The starting design is a 79-residue minibinder that lays two helices, joined by a loop, against the helices of a DUF2513 domain-containing protein from Acidobacteriota.

Target: MDVYHKILARIYKDSAGQETVRVDFGEILKQEGFFPSIEQIASHMIKEGWITDSDRVHHVQITHWGIAEAKKAAKGVPDSSKAIEKDCNALVSRAKEITVMSEEFAGAPSKKKLNEIEKSISEIGKVIGRLSDNVN

Starting binder: SEDEEEEFEEEEEEESREEAIKKVKKMFKKFKQQLKKLMKEFNDGDEIDKEDMRELRVVLDKFIRLIRKLRIAIIGDNN

The two are predicted to dock like this:
């Protein structure tokens, strides 16, 4: 996925697919590391018809053409939202698992069970960290 | 108008991703603190306190609920 489609996907996501929502294009570019190219990227995307200028500096609105293009590109790209969904599901599963492990530990404590719980805590922390990085 | 829907609290559909992850991080910290308390009881040779286990269960139930809200905030509510 090229830079323009990456940024368009972010605009689509932040607008929730609504043409009337003002999206902070400048902030998106800062987060993605392309802010110094904001005029060039905006000009290209406006020329393609995917976005229009908003009434605020560095804000844009997605067009119906931009919505269609974002959806088309999403079908053809390995989906980071699948990785995020996997991590969210893993968090739920691991939290349920550690509840059971904690109850079993309280009922029949052992060093082995304690070590298993500590390992599970570490894995949960790693998943939370990955999800936090994706939220920005 | 008042109708039967007011007896069911709707879950808030929209929560920013930043708010959702912040709540998950806070609850994870509480979970770690409560679990550390149980570990200390074991390491000290004490019986595990049933009240401390009850509190851990409450924290974990809320943690799971917050994780599900985070999933909705990031991905939406499609399964």

The binder's first helix runs along the target from V135 to F105, presenting nonpolar side chains such as I21, F28, L35 and F42. Its second helix covers the neighboring stretch, from target A106 back to I84, with a mix of nonpolar and charged residues. Every structure and outcome here is a computer prediction, with no experiment behind it. Each mutant is compared with the reference, the best design up to that point, and every swap is in the binder.

The first mutant combines F42N and R57E. F42 rests among target F105, P109, S110, K111 and L114, while R57 lies against T99 and forms a salt bridge with E103. The pair scores below the starting design. No reliable pose emerges, but the chemistry suggests two possible costs: asparagine gives up a broad aromatic surface, and glutamate puts a negative charge near target E103.

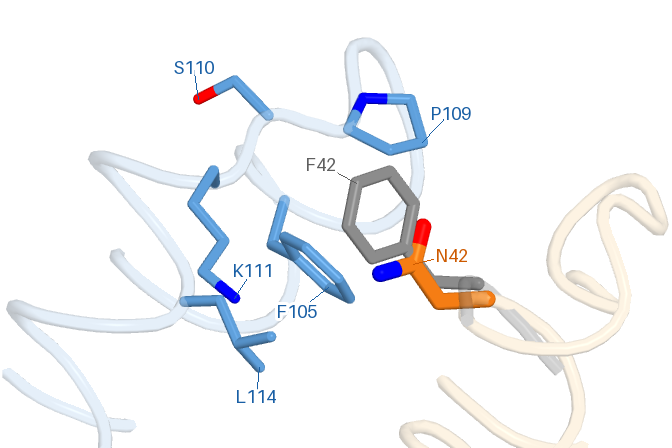
F42N near target F105, P109, S110, K111 and L114, with the old side chain in gray, the new one in orange and target residues in blue. The close-ups each come from a single predicted structure, whose polar contacts are dashed; the description keeps to bonds found in a majority of the models.

Next come R17Q and L70I. R17 leans on target V135, and L70 only grazes L131. This mutant is a poorer predicted binder. Its placement is too uncertain to read contacts from, so either the shorter, neutral glutamine or the differently branched isoleucine could be responsible.

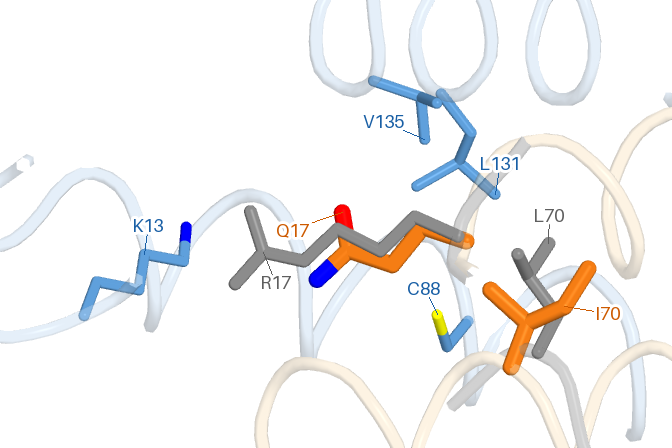
R17Q and L70I with target K13, C88, L131 and V135.

E18K reverses a charge at the edge of the interface, where the glutamate brushes target V135 and N136. The swap is computed to be favorable, and the mutant becomes the reference. Lysine makes only glancing contact with V135, so the contacts do not explain the gain.

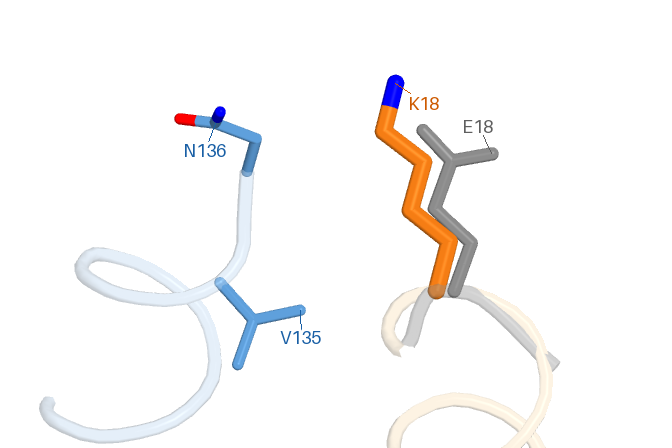
E18K beside target V135 and N136.

R17L and R57K are then tried together. In this reference, R17 sits near the like charge of target K75, and R57 still engages T99 and E103. The modelled interaction gets much weaker, and no trustworthy pose remains. On paper both swaps look mild, since one removes a possible repulsion and the other preserves a positive charge, and their effects cannot be separated.

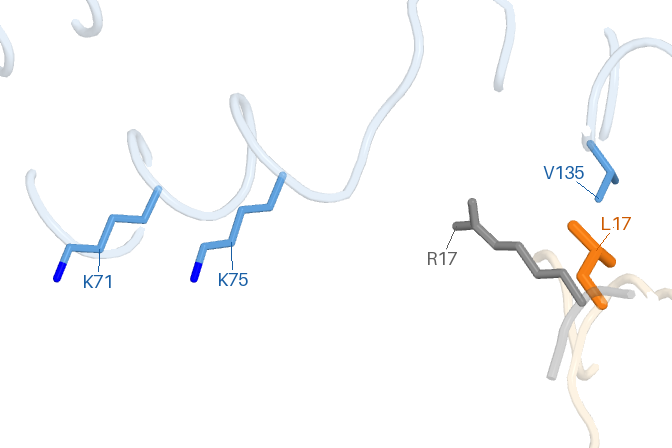
R17L with target K71, K75 and V135.

Another mutant replaces two arginines, through R57Q and R71L. R57 pairs with target E103, while R71 lies on C88 and donates a hydrogen bond to N89. It ranks lower, with no dependable structure. Glutamine cannot form a salt bridge and a leucine side chain cannot hydrogen bond, so either loss might matter.

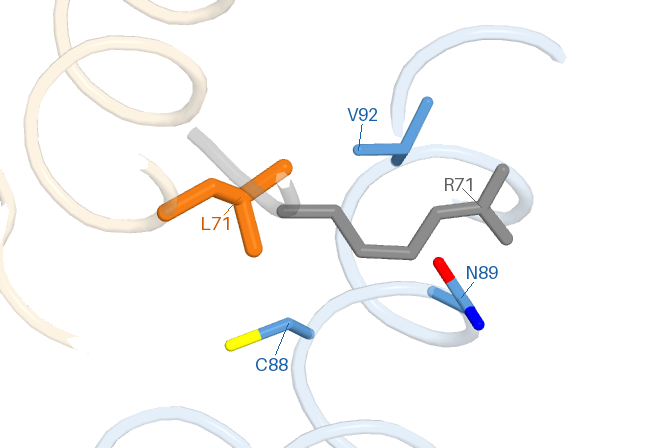
R71L with target C88, N89 and V92.

L56S and R68H alter a leucine that skims target S102 and an arginine near the positive charge of K96. The combination is computed to be unfavorable, and the binder cannot be placed with confidence. Serine offers less nonpolar surface and favors helices less than leucine, which might outweigh any relief of repulsion from histidine.

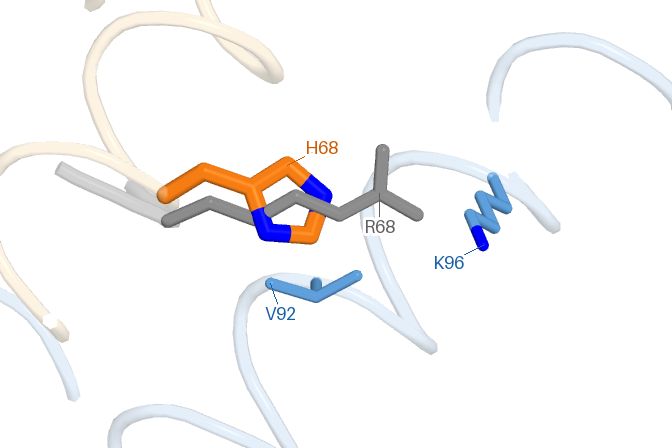
R68H near target V92 and K96.

F63W with L70V enlarges one side chain and shrinks another. F63 nestles against target A95, I124 and I128, and L70 is at the fringe of L131. The mutant scores far below the reference and yields no convincing pose. Tryptophan may be too bulky for this space between target helices, though valine could share the blame.

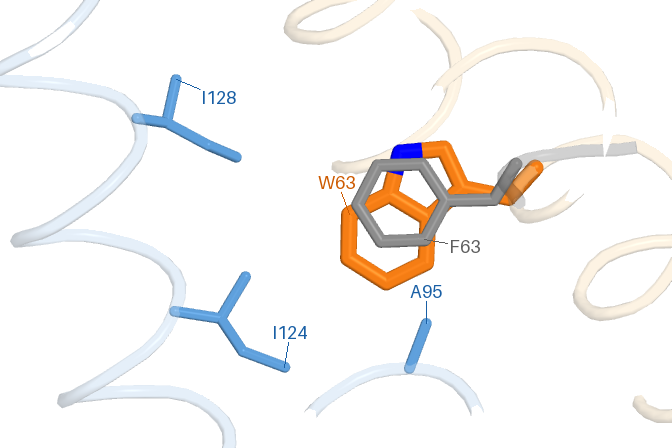
F63W among target A95, I124 and I128.

R68H returns alongside R17A, so both arginines lying near target lysines, K96 and K75 respectively, are replaced. The result is a poorer predicted binder. This time the contacts are readable: A17 touches target V135 and H68 touches V92. They do not account for the decline, but removing like-charge neighbors is evidently no guarantee of improvement.

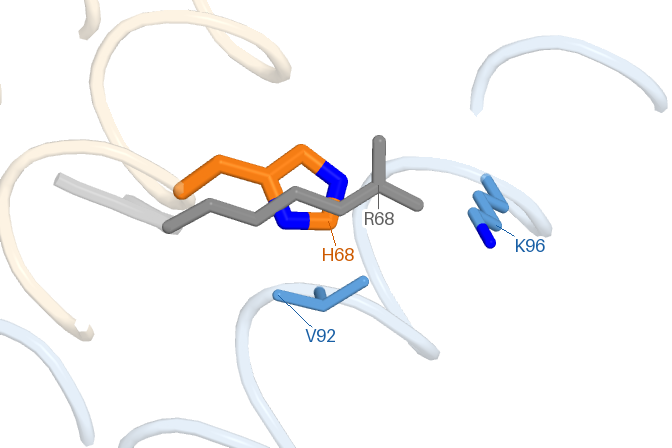
R68H with target V92 and K96.

I64E and I67L change adjacent turns of the second helix. I64 covers target A95 and K96, and I67 covers L91 and V92. The modelled interaction weakens, leaving the pose unresolved. Glutamate might in principle pair with K96, but it also brings charge to a largely nonpolar patch, and leucine may fit differently from isoleucine.

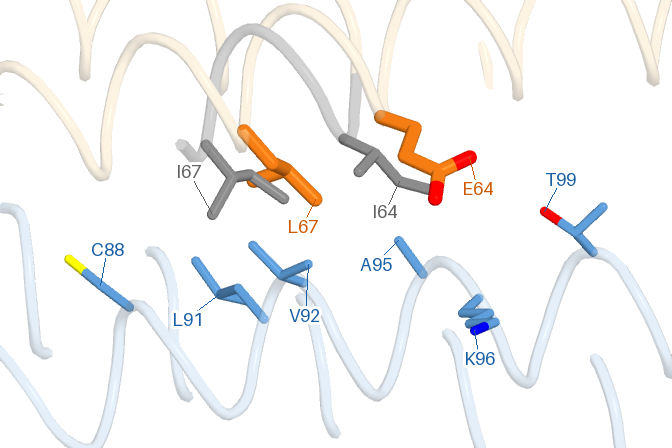
I67L and I64E with target C88, L91, V92, A95, K96 and T99.

F28E and I74Q make two nonpolar positions polar. F28 spreads over target I121, I124, G125 and I128, while I74 meets I84 and V135. This mutant ranks higher, and both swaps carry forward. E28 keeps contact only with I128, and Q74 only with I84. Elsewhere, binder K25, I48 and F63 pick up target I128, F105 and L91 respectively, while F31 and I64 lose I98 and K96. Removing bulk may let the helices settle differently, though the contacts offer no clear explanation and neither swap is tested alone.

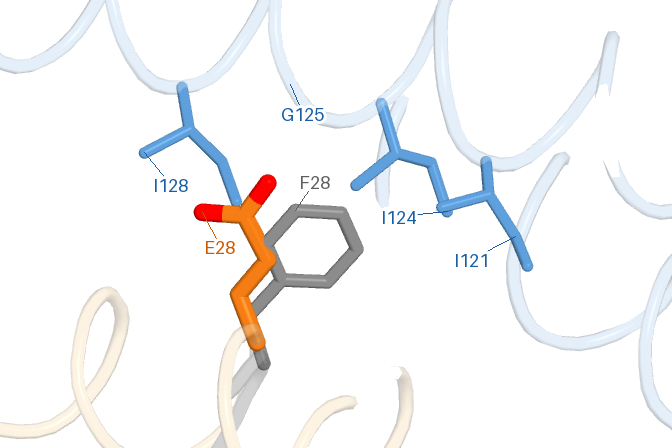
F28E with target I121, I124, G125 and I128.

I64Q on its own replaces an isoleucine that now lies on target V92 and A95. It scores below the reference. Glutamine hydrogen bonds to T99 and the backbone of A95, but the pose shifts, and binder M53, R57 and F63 lose contacts as others appear along the first helix. Together with the I64E mutant, this suggests that the site prefers a nonpolar side chain. New hydrogen bonds need not repay the cost of stripping water from a polar group.

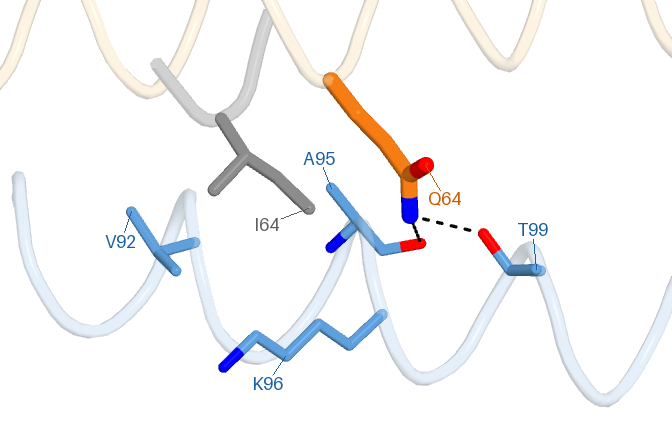
I64Q with target V92, A95, K96 and T99.

The next mutant carries M39K and L60A. M39 touches target L114 and E118, and L60 sits against A95, I98 and T99. The pair is a better predicted binder and takes over as the reference. K39 retains L114 and adds a salt bridge to E118, a natural fit for a long carbon chain with a charged tip. A60 scarcely reaches the target, but binder L56 now meets I98 and L38 meets F105, while the K25 hydrogen bond to target S132 is lost. The salt bridge, the extra room or both could be helping.

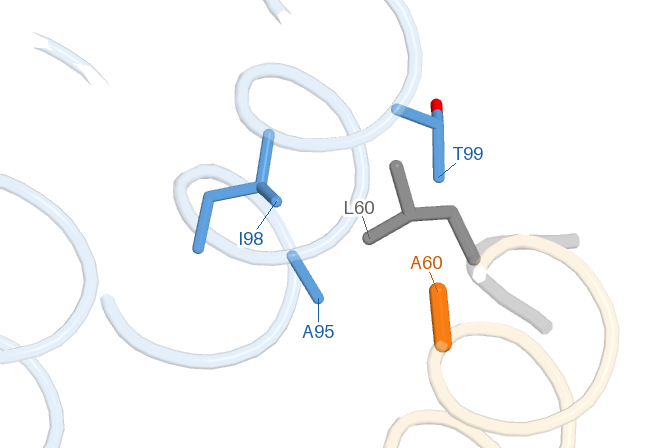
L60A with target A95, I98 and T99.

F63W is now tested alone, at a phenylalanine contacting target L91, A95, I124 and I128. It is computed to be strongly unfavorable. Tryptophan lies against I98, I121 and I124 in a shifted pose, and binder F42, L56 and I64 lose their contacts with target L114, I98 and V92 respectively. Both mutants containing W63 fall sharply, consistent with a ring too large to fit without disturbing its neighbors.

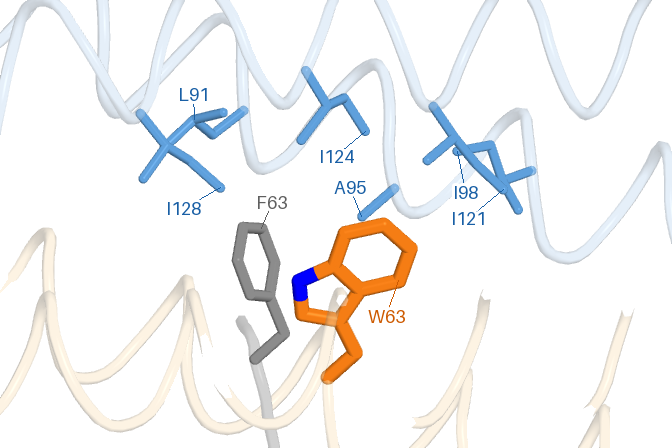
F63W with target L91, A95, I98, I121, I124 and I128.

M53A and R57A trim two long side chains. M53 rests on target S102 and A106, and R57 has its T99 contact and E103 salt bridge. The modelled interaction gets stronger, making this the new reference. The binder shifts so that A53 meets F105 and A57 meets S102 and E103, while binder K25 regains its hydrogen bond to S132. Small side chains plausibly let the helix approach more closely. The salt bridge is dispensable here, so its loss may not explain the earlier results with E57 or Q57, each of which came with another swap.

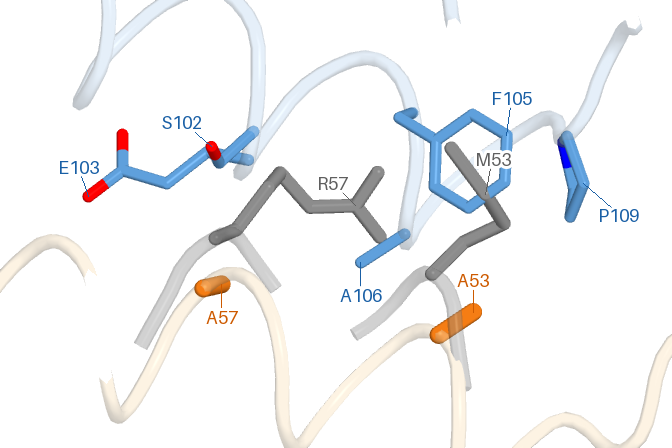
M53A and R57A with target S102, E103, F105, A106 and P109, the old binder overlaid on the new pose.

R17I changes an arginine that by now has no consistent contact with the target. The mutant scores above the reference and replaces it. I17 settles on target V135, and binder L56 and Q74 gain I117 and E85, although a few other contacts lapse. A branched nonpolar side chain probably suits the valine. Glutamine, leucine and alanine were tried here only with second swaps and in earlier designs, so their lower rankings do not establish that only isoleucine fits.

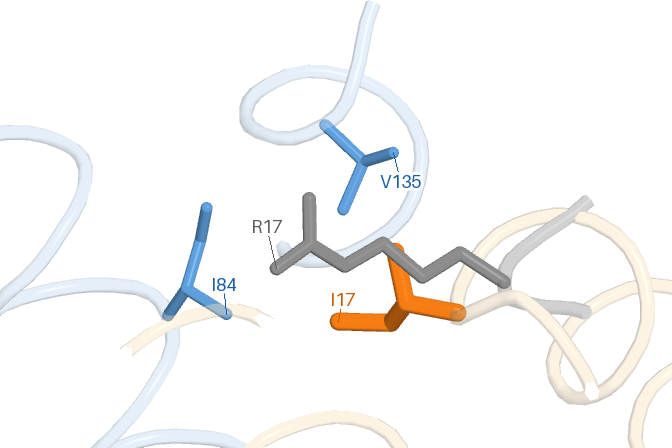
R17I near target I84 and V135.

K25M is paired with F42Y. K25 lies on target I128 and hydrogen bonds to S132, while F42 contacts F105, S110, K111 and L114. The ranking is essentially unchanged, and the reference stays. M25 keeps I128 but loses the hydrogen bond, whereas Y42 preserves the ring's contacts and adds a hydrogen bond to the S110 backbone. The swaps may offset each other, or each may matter little.

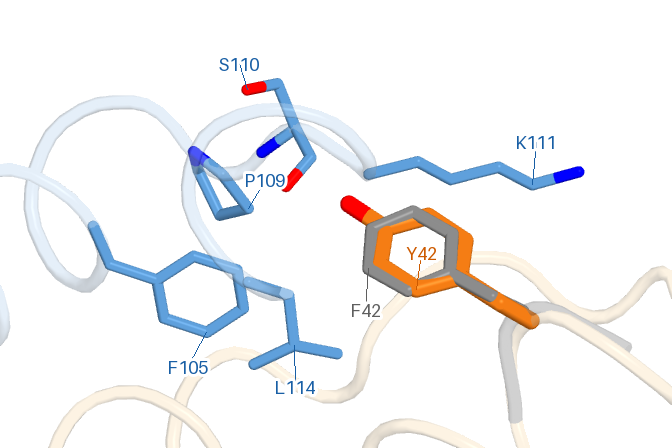
F42Y with target F105, P109, S110, K111 and L114.

F63L puts a smaller side chain where phenylalanine currently meets target I121 and I124. It scores about level with the reference and is not kept. Leucine just reaches I121, with small contact changes along the first helix. Set beside F63W, this suggests that the position tolerates losing bulk much better than gaining it.

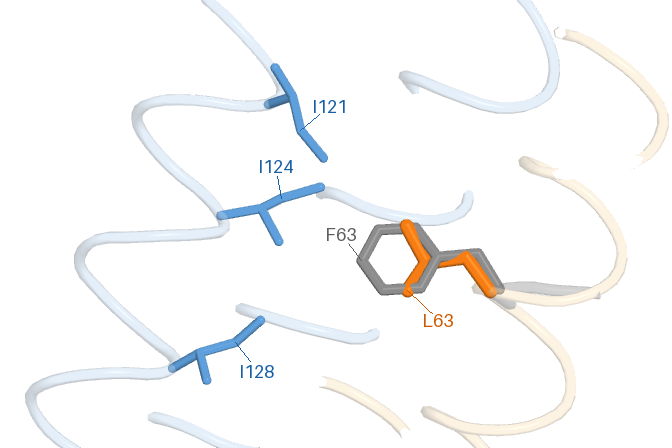
F63L with target I121, I124 and I128.

D61R reverses the charge of an aspartate with no lasting target contact. Predicted binding is about the same, so the reference is retained. R61 forms a salt bridge with target E103, and the backbone of binder A60 hydrogen bonds to T99. At an exposed edge, competition from water may leave such polar contacts with little net value.

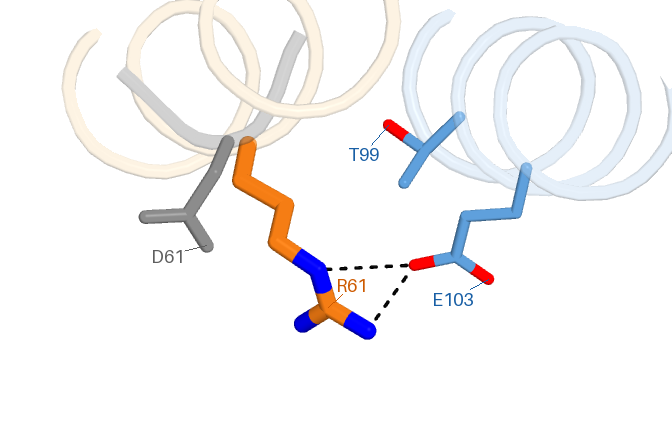
D61R with target T99 and E103, the old binder overlaid on the new pose.

The best design overall is the reference established by R17I, which also carries E18K, F28E, M39K, M53A, R57A, L60A and I74Q. It ranks far higher than the start, and its interface is predicted with confidence.

Final binder: SEDEEEEFEEEEEEESIKEAIKKVKKMEKKFKQQLKKLKKEFNDGDEIDKEDARELAVVADKFIRLIRKLRIAQIGDNN

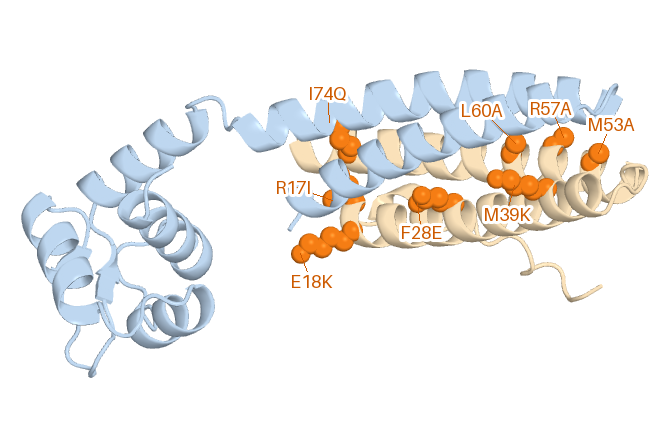
The final complex, with the target in pale blue, the binder in pale orange and side chains that differ from the start as orange spheres.

For this target, the predictions favor a long nonpolar contact surface with polar partners along its margins. On the binder's first helix, I17 and I21 cover target V135, V24 meets I128, F31 and L35 cover I117 and I121, and L38 and an aromatic ring at 42 meet F105 and L114. On the second, L56 reaches F105 and I117, phenylalanine or leucine at 63 faces I121, and I64 and I67 cover the patch from L91 to K96. Several of these positions are never varied, so their role rests on modelled contacts alone.

Around that core, the favored design has lysine at 18, K39 paired with target E118, and K25 and R71 hydrogen bonded to S132 and N89. It accepts polar side chains at 28 and 74 and uses alanines at 53, 57 and 60, facing the target helix from T99 to F105, though the evidence for those comes from paired swaps. The predictions argue most clearly against tryptophan at 63 and a polar side chain at 64, and they give no reason to add a hydrogen bond or salt bridge merely because one can form.